# Exploring a minibinder's interface with a core-binding domain protein

The target is the core-binding (CB) domain-containing protein from Streptomyces niveus.

Target sequence: MGLEVGTPFLISPLFEYDVVLNGFFQSPGMRMRAVNTQFGYARDLAAFLTFLWASRRRKGWRDAVEEDHLAYLVWRRRDDDGPRIAGATWNREVAGVDAFYQWAVRSGHVPTGPIPKVAR

Starting binder sequence: GSEELRQRALGELTNRKSGNEWVVASDEAKELIAQAVVKIAKSFPDLSLDALLALATHVLFNDGIDVTKKSDEEVKKIVEEIIASGKVDVNN

In silico complex, binder last:
Amino acid sequence: MGLEVGTPFLISPLFEYDVVLNGFFQSPGMRMRAVNTQFGYARDLAAFLTFLWASRRRKGWRDAVEEDHLAYLVWRRRDDDGPRIAGATWNREVAGVDAFYQWAVRSGHVPTGPIPKVAR
Amino acid sequence: GSEELRQRALGELTNRKSGNEWVVASDEAKELIAQAVVKIAKSFPDLSLDALLALATHVLFNDGIDVTKKSDEEVKKIVEEIIASGKVDVNN
Repeated sequence: MGLEVGTPFLISPLFEYDVVLNGFFQSPGMRMRAVNTQFGYARDLAAFLTFLWASRRRKGWRDAVEEDHLAYLVWRRRDDDGPRIAGATWNREVAGVDAFYQWAVRSGHVPTGPIPKVAR
Repeated sequence: GSEELRQRALGELTNRKSGNEWVVASDEAKELIAQAVVKIAKSFPDLSLDALLALATHVLFNDGIDVTKKSDEEVKKIVEEIIASGKVDVNN
């Protein structure tokens, strides 16, 4: 266990290292994941955080609300100008983002996450 | 050479995220991954950059082993076991 900096973690578009955010990637649950699983969560979160930055007036992860999540869903699944991913792909991607926010709520970093508890 | 390989690995980790995109991995992790790629390539020179990046990521993150602090012989044995186990697909 000598590689705590060895877990995947995220850097902002301005190349800033968020110590609190990256605590998620140093959690026991994350460090015990296979490479593909760890990268999957990081990419899903990075894609959501990129959407917040590029399309939601540069919001950070702490400021995300349900409206931001719903806009991301519409962009990913429905918008003619978006990627229009399949439902199964969305379910996998949203699970990764949801896992981050469940961790953030449990850890006391935000009072609530932006992802409603609805059927996947 | 080794430096050219390191720069290519670092470039792949860095330049995919320019502009308004979040970057997967920290600066220190990117350098550590790039250094691990070079260490592995010494014993596995015919592996693609994608395969080397996959192996470096696996040994550093899944196994929690800092191969940049290990001897080349130790790194070779560790990587051979990962390859033999099939945990990492090196034919991509």

All structures and outcomes here are computed predictions, not measurements, and real binding may differ.

## The central loop and its flanking helices

What happens when the binder takes Ser26Val in its central loop and Phe61Asn in helix 3? Neither old residue has contacts to go by, since the starting design cannot be placed reliably on the target.

Predicted affinity decreases, and the starting sequence remains the working design. The variant's position is also uncertain, so no contact explains the loss.

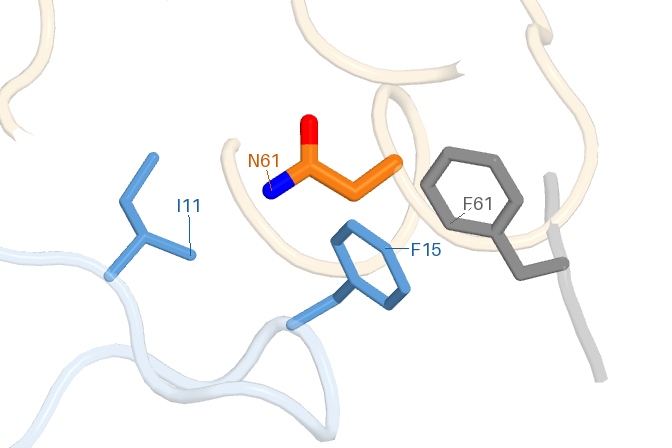
Phe61Asn near target Ile11 and Phe15, with the old binder laid onto the new pose (old side chain gray, new one orange, target residues blue). Here and below, any dashes link polar atoms that lie close in one sampled model; the text follows the consensus of the predictions, so the two can differ.

What does Lys17Glu do, reversing a charge in helix 1 at a position with no established partner?

The modelled interaction stays about the same, and the mutation is not kept. The binder still has no dependable placement.

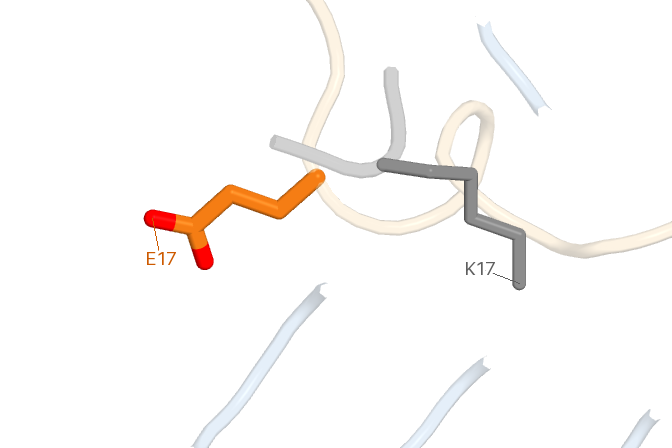
Lys17Glu in an overlay of the two binders, with no target residue near enough to draw.

How do three aromatic residues fare, Asn20Trp and Val23Tyr in the loop and Asp27Trp in helix 2, where the old contacts are likewise unknown?

Predicted affinity is essentially unchanged, so the working design stays. This variant does settle into a definite position, however. Its Trp20 lies against target Leu10, Ile11, Ser12, Pro13, Leu21, Ala46 and Leu49, with a backbone hydrogen bond to Thr50. Its Tyr23 touches target Phe9 and Ile11 and pairs backbones with Phe9, while its Trp27 finds no lasting partner. The target appears to have a largely hydrophobic pocket that can hold a tryptophan.

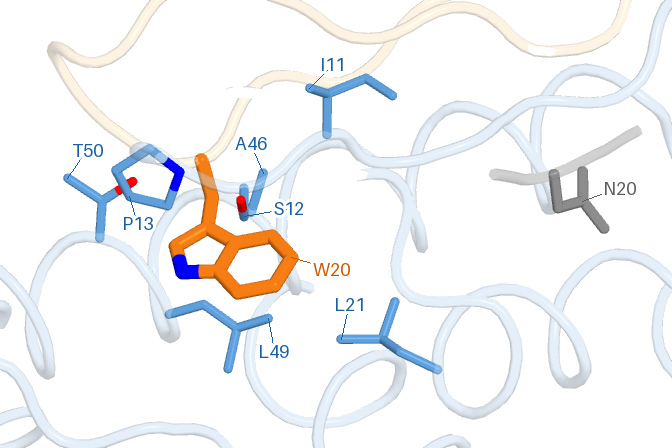
Asn20Trp, overlaid, among target Ile11, Ser12, Pro13, Leu21, Ala46, Leu49 and Thr50.

What about Trp22Phe with Ala25Lys, at two loop positions whose partners are still undefined?

The pair is expected to reduce affinity and is dropped. Without a trustworthy pose, the effect of the smaller ring cannot be told from that of the added charge.

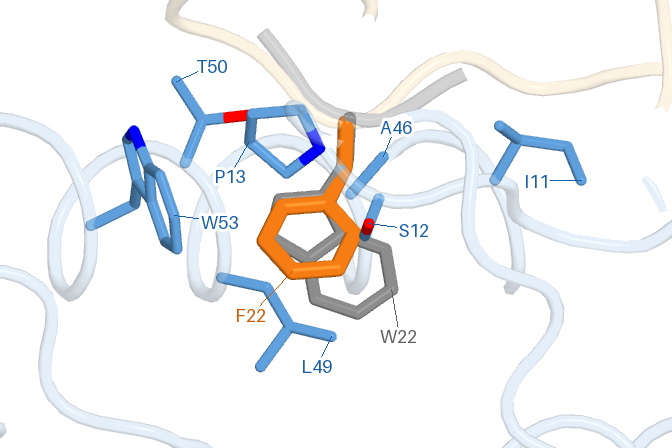
Trp22Phe with target Ile11, Ser12, Pro13, Ala46, Leu49, Thr50 and Trp53.

What follows from Glu21Lys and Ser26Asp in the loop, plus Leu60Met in helix 3, again with no old contacts to consult?

This variant is expected to bind about as well as the working design and is not adopted. Rearranging the loop's charges leaves its position unresolved.

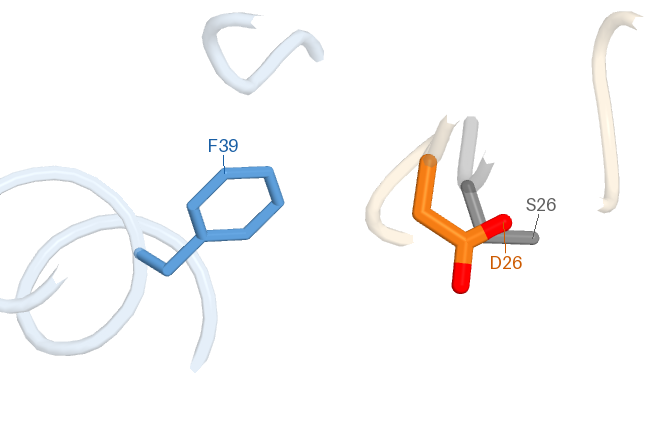
Ser26Asp, overlaid, near target Phe39.

What does Ala25Trp do alone, putting a bulky ring in place of a small loop residue with no assigned contacts?

The modelled interaction gets weaker, so alanine stays. No reliable arrangement emerges to show why.

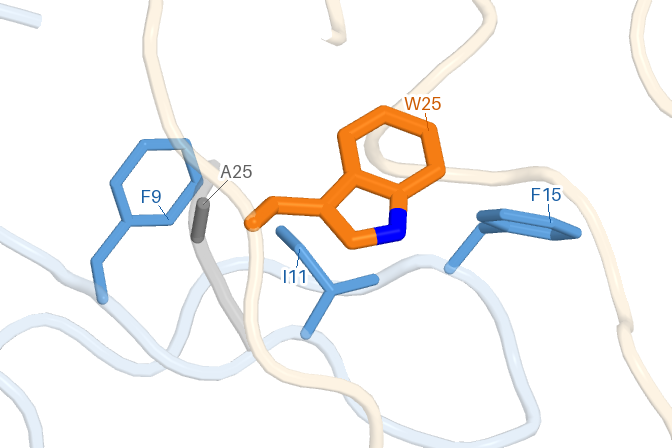
Ala25Trp beside target Phe9, Ile11 and Phe15.

How does the still unplaced binder respond to Lys17Leu in helix 1, Ala25Pro in the loop and Asp50Leu in helix 3?

Predicted affinity increases greatly, and this becomes the working design. The binder now has a defined pose, with its Pro25 against target Phe9 and Ile11 and its Leu50 against target Phe15. Its Leu17 makes no steady contact. Proline may stiffen the loop while offering a compact nonpolar surface, and leucine plausibly suits a phenyl ring better than charged aspartate does. The mutations came together, so none can take the credit alone.

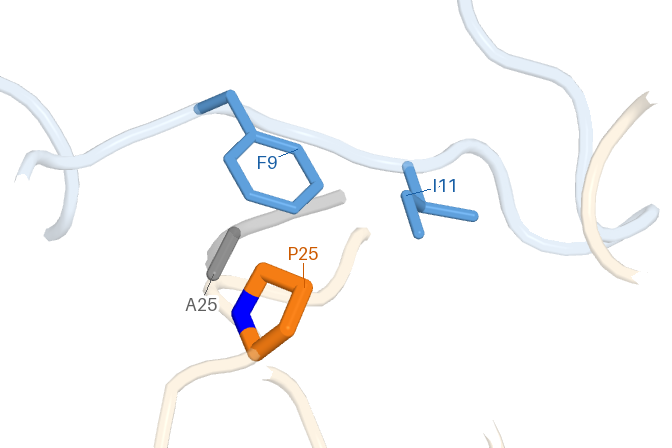
Ala25Pro beside target Phe9 and Ile11.

## Helix 1 and the entry to the loop

What comes of Glu12Phe, Arg16Lys and Leu50Ile? In the working design, Glu12 grazes target Phe15, Arg16 and Leu50 rest against that ring, and Arg16 also hydrogen bonds to the backbone of target Pro13.

The result is expected to be a weaker binder and is set aside. Binder Phe12 and Lys16 hold no steady contacts, and Ile50 moves to target Val19. As the pose shifts, helix 2 gains contacts with target Leu3, Thr7 and Phe9, but binder Leu53 and Ala54 leave target Phe15. Lysine may be unable to replace arginine's flat, hydrogen-bonding tip, though this step does not isolate it.

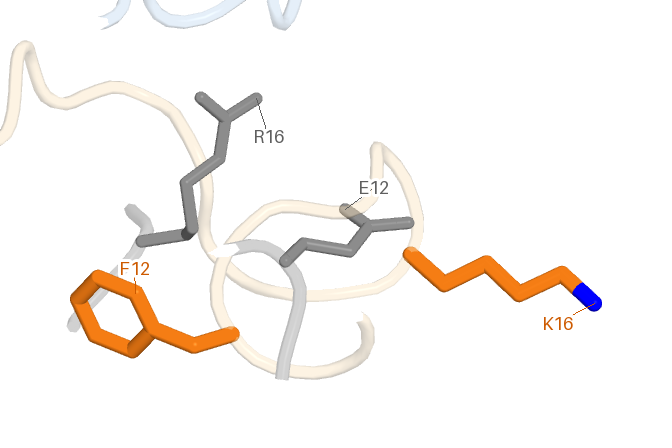
Arg16Lys and Glu12Phe, overlaid, with no target residue near enough to draw.

What if Glu12Thr and Leu13Ala shorten two helix 1 side chains while Glu21Tyr changes the loop? Binder Leu13 touches target Phe15, which Glu12 only brushes, and binder Glu21 lies against target Thr50.

Predicted affinity decreases, and the working design stands. The new Tyr21 keeps the contact with target Thr50, but neither shortened residue engages the target. The binder shifts, bringing its Arg6 to target Phe15 and losing its Arg16 contacts. Removing leucine's nonpolar bulk beside that ring may contribute.

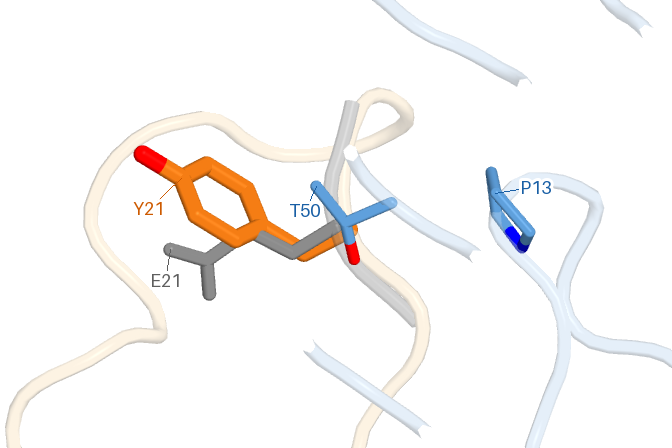
Glu21Tyr with target Pro13 and Thr50.

What is the effect of Asn20Gln, which lengthens a loop side chain that both touches and hydrogen bonds to target Trp53?

The modelled interaction gets much weaker, and the mutation is discarded. The binder can no longer be placed with confidence. Glutamine keeps the amide group, so this particular pose may be sensitive to the extra length, but the contacts do not account for so large an effect.

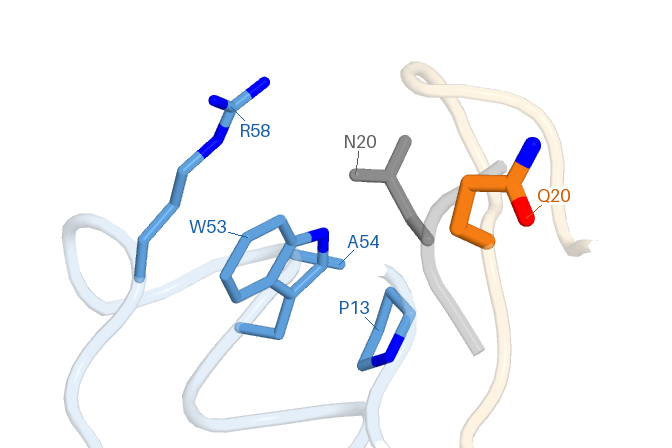
Asn20Gln with target Pro13, Trp53, Ala54 and Arg58.

## Helix 3 and the loops

What do Leu50Ser, Gly64Ala and Asp66Ser do together? Binder Leu50 sits on target Phe15, and in the loop after helix 3, Asp66 touches target Leu3 while Gly64 just reaches it.

They are expected to reduce affinity sharply and are not kept. None of the new residues holds a contact, and the displaced binder loses its Arg16 interactions and the contact between its Ala29 and target Val5. Small, polar serine is probably a poor substitute for leucine on a hydrophobic surface, although the loop mutations may share the blame.

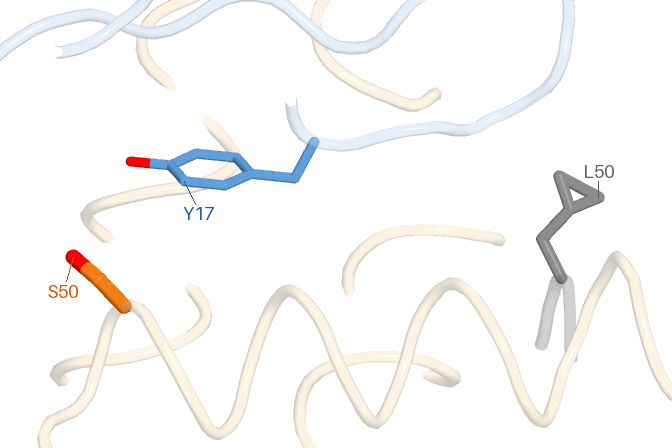
Leu50Ser, overlaid, near target Tyr17.

What happens when Trp22Ile and Phe61Val exchange rings for branched side chains? Binder Trp22 fills the pocket that Trp20 occupied in an earlier variant, between target residues 10 to 13, Leu21, Ala46 and Leu49. Binder Phe61 meets target Leu3, Phe9 and Tyr17.

Predicted affinity decreases steeply, so both rings stay. Ile22 retains the backbone hydrogen bond to target Thr50 but no longer reaches target Ile11 or Leu21. The pose changes, and Val61 ends up on target Phe15. An underfilled pocket is a likely cost, though it cannot be separated from the change in helix 3.

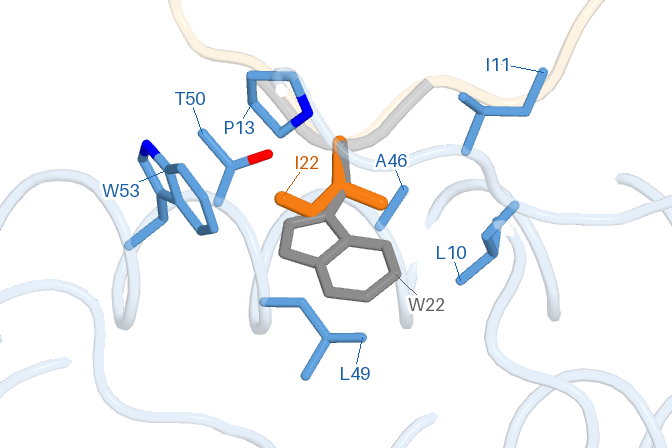
Trp22Ile among target Leu10, Ile11, Pro13, Ala46, Leu49, Thr50 and Trp53.

How do Glu21Leu in the loop, Ala29Leu in helix 2 and Leu53Phe in helix 3 fare? The old residues touch target Thr50, target Val5 and Phe9, and target Phe15, respectively.

This variant is expected to be a much weaker binder and goes no further. Its Leu21 stays on target Thr50 and its Phe53 reaches target Leu3, Phe9 and Tyr17, but its Leu29 has no stable partner. In the shifted pose, binder Arg16 and Leu50 leave target Phe15. Leucine may be too large for the space Ala29 occupied, one of several possible causes.

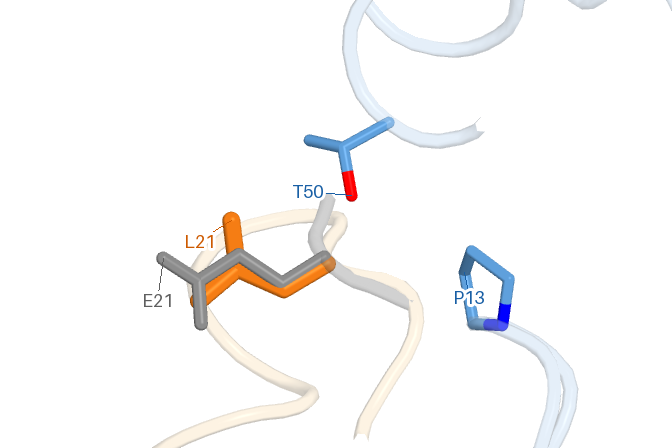
Glu21Leu with target Pro13 and Thr50.

What about Leu60Tyr, Phe61Ile and Asp66Ala? All three old residues touch target Leu3, and binder Phe61 also meets target Phe9 and Tyr17.

The modelled interaction gets weaker, leaving the working design as it was. The binder shifts, with Tyr60 and Ala66 out of steady contact and Ile61 on target Phe15. Its Lys30 and Ile33 gain target Phe9, but this apparently does not offset the contacts lost at the mutated positions and at binder Arg16.

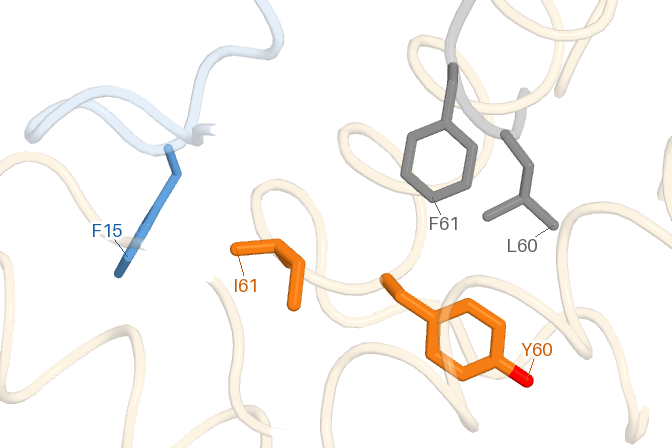
Phe61Ile and Leu60Tyr, overlaid, near target Phe15.

What does Leu53His do alone, replacing a helix 3 leucine that rests on target Phe15?

It is expected to enhance affinity greatly and joins the working design. His53 lies against target Phe9 and Tyr17, and the binder repositions. Its Leu17 now meets target Ile11, Pro13 and Phe15, while its Leu13 and Arg16 give up their contacts. A compact, partly polar ring may fit well between the target's aromatic residues. Phenylalanine reached them too, but came with other mutations, so the two rings cannot be compared directly. This step also suggests that the Arg16 contacts, lost in several rejected variants, are dispensable.

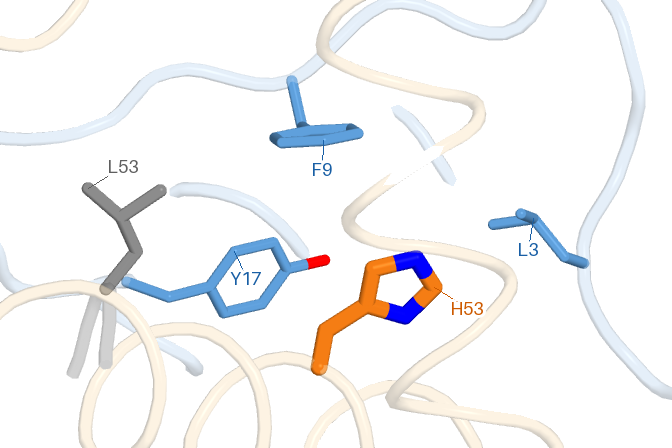
Leu53His, overlaid, with target Leu3, Phe9 and Tyr17.

## Loop positions 20 and 63

What does Asn20Gln do in this pose, paired with Asp63Pro? Binder Asn20 still touches and hydrogen bonds to target Trp53, while Asp63, just past helix 3, has no regular partner.

Predicted affinity increases, and both mutations are carried forward. Gln20 keeps the interactions with target Trp53 and adds a hydrogen bond to target Arg58. Pro63 makes no steady contact, and binder Asn62 loses its hydrogen bond to the backbone of target Phe15. The gain could come from the new bond or from a stiffer loop. Either way, a mutation that was very costly earlier is tolerated in this setting.

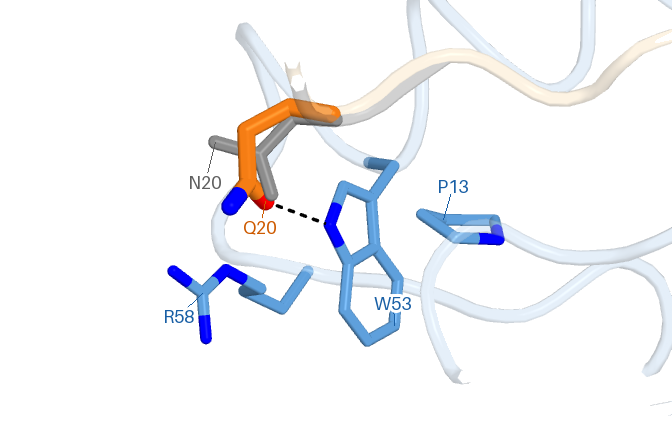
Asn20Gln with target Pro13, Trp53 and Arg58.

What happens if Gln20Asn restores the shorter amide, where glutamine now bonds to target Trp53 and Arg58?

The modelled interaction hardly changes, and the working design keeps Gln20. Asparagine makes the same contacts, including the bond to target Arg58, although binder Val38 loses touch with target Met1. Glutamine's length therefore seems unimportant here, which points to Pro63 as the likelier source of the previous gain, perhaps through its effect on loop shape.

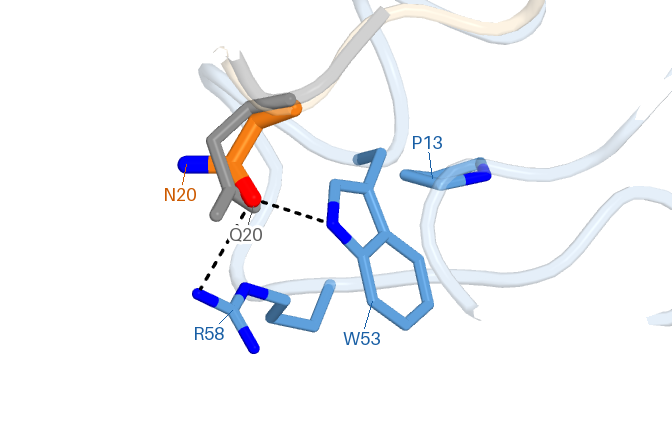
Gln20Asn with target Pro13, Trp53 and Arg58.

## The whole interface

Which design comes out best overall?

It carries Lys17Leu, Asn20Gln, Ala25Pro, Asp50Leu, Leu53His and Asp63Pro. Its interface is predicted with confidence, and it is expected to be a much stronger binder than the starting design.

Final binder sequence: GSEELRQRALGELTNRLSGQEWVVPSDEAKELIAQAVVKIAKSFPDLSLLALHALATHVLFNPGIDVTKKSDEEVKKIVEEIIASGKVDVNN

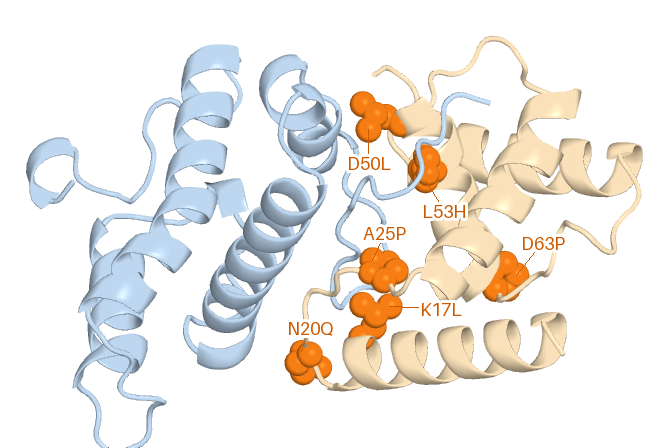
The whole final complex, with the target pale blue, the binder pale orange and side chains that differ from the start as orange spheres.

What does this target want from a binder?

The predictions favor a loop that follows target Phe9 to Pro13 and sets a large aromatic side chain, Trp22, into the pocket by target Leu21, Ala46 and Leu49. Binder Val23 pairs backbones with target Ile11, Val24 covers target Leu10 and Phe39, and compact Pro25 lies on target Phe9 and Ile11. At binder position 20, either amide can bond to target Trp53 and Arg58 in the final pose.

Around that loop, they favor mostly nonpolar helix surfaces. Binder Leu17 and Phe61 cover target Phe15, Leu50 lies by target Tyr17 and Val19, and the small ring of His53 meets target Leu3, Phe9 and Tyr17. Binder His58 adds a hydrogen bond to target Glu16, and Pro63 may help indirectly.

They disfavor tryptophan at binder position 25. Smaller residues at 22 or 61, serine at 50 and leucine at 29 also look best avoided, though each was tried only alongside other mutations. Because the modelled pose shifts readily, each preference is best judged in the design that will carry it.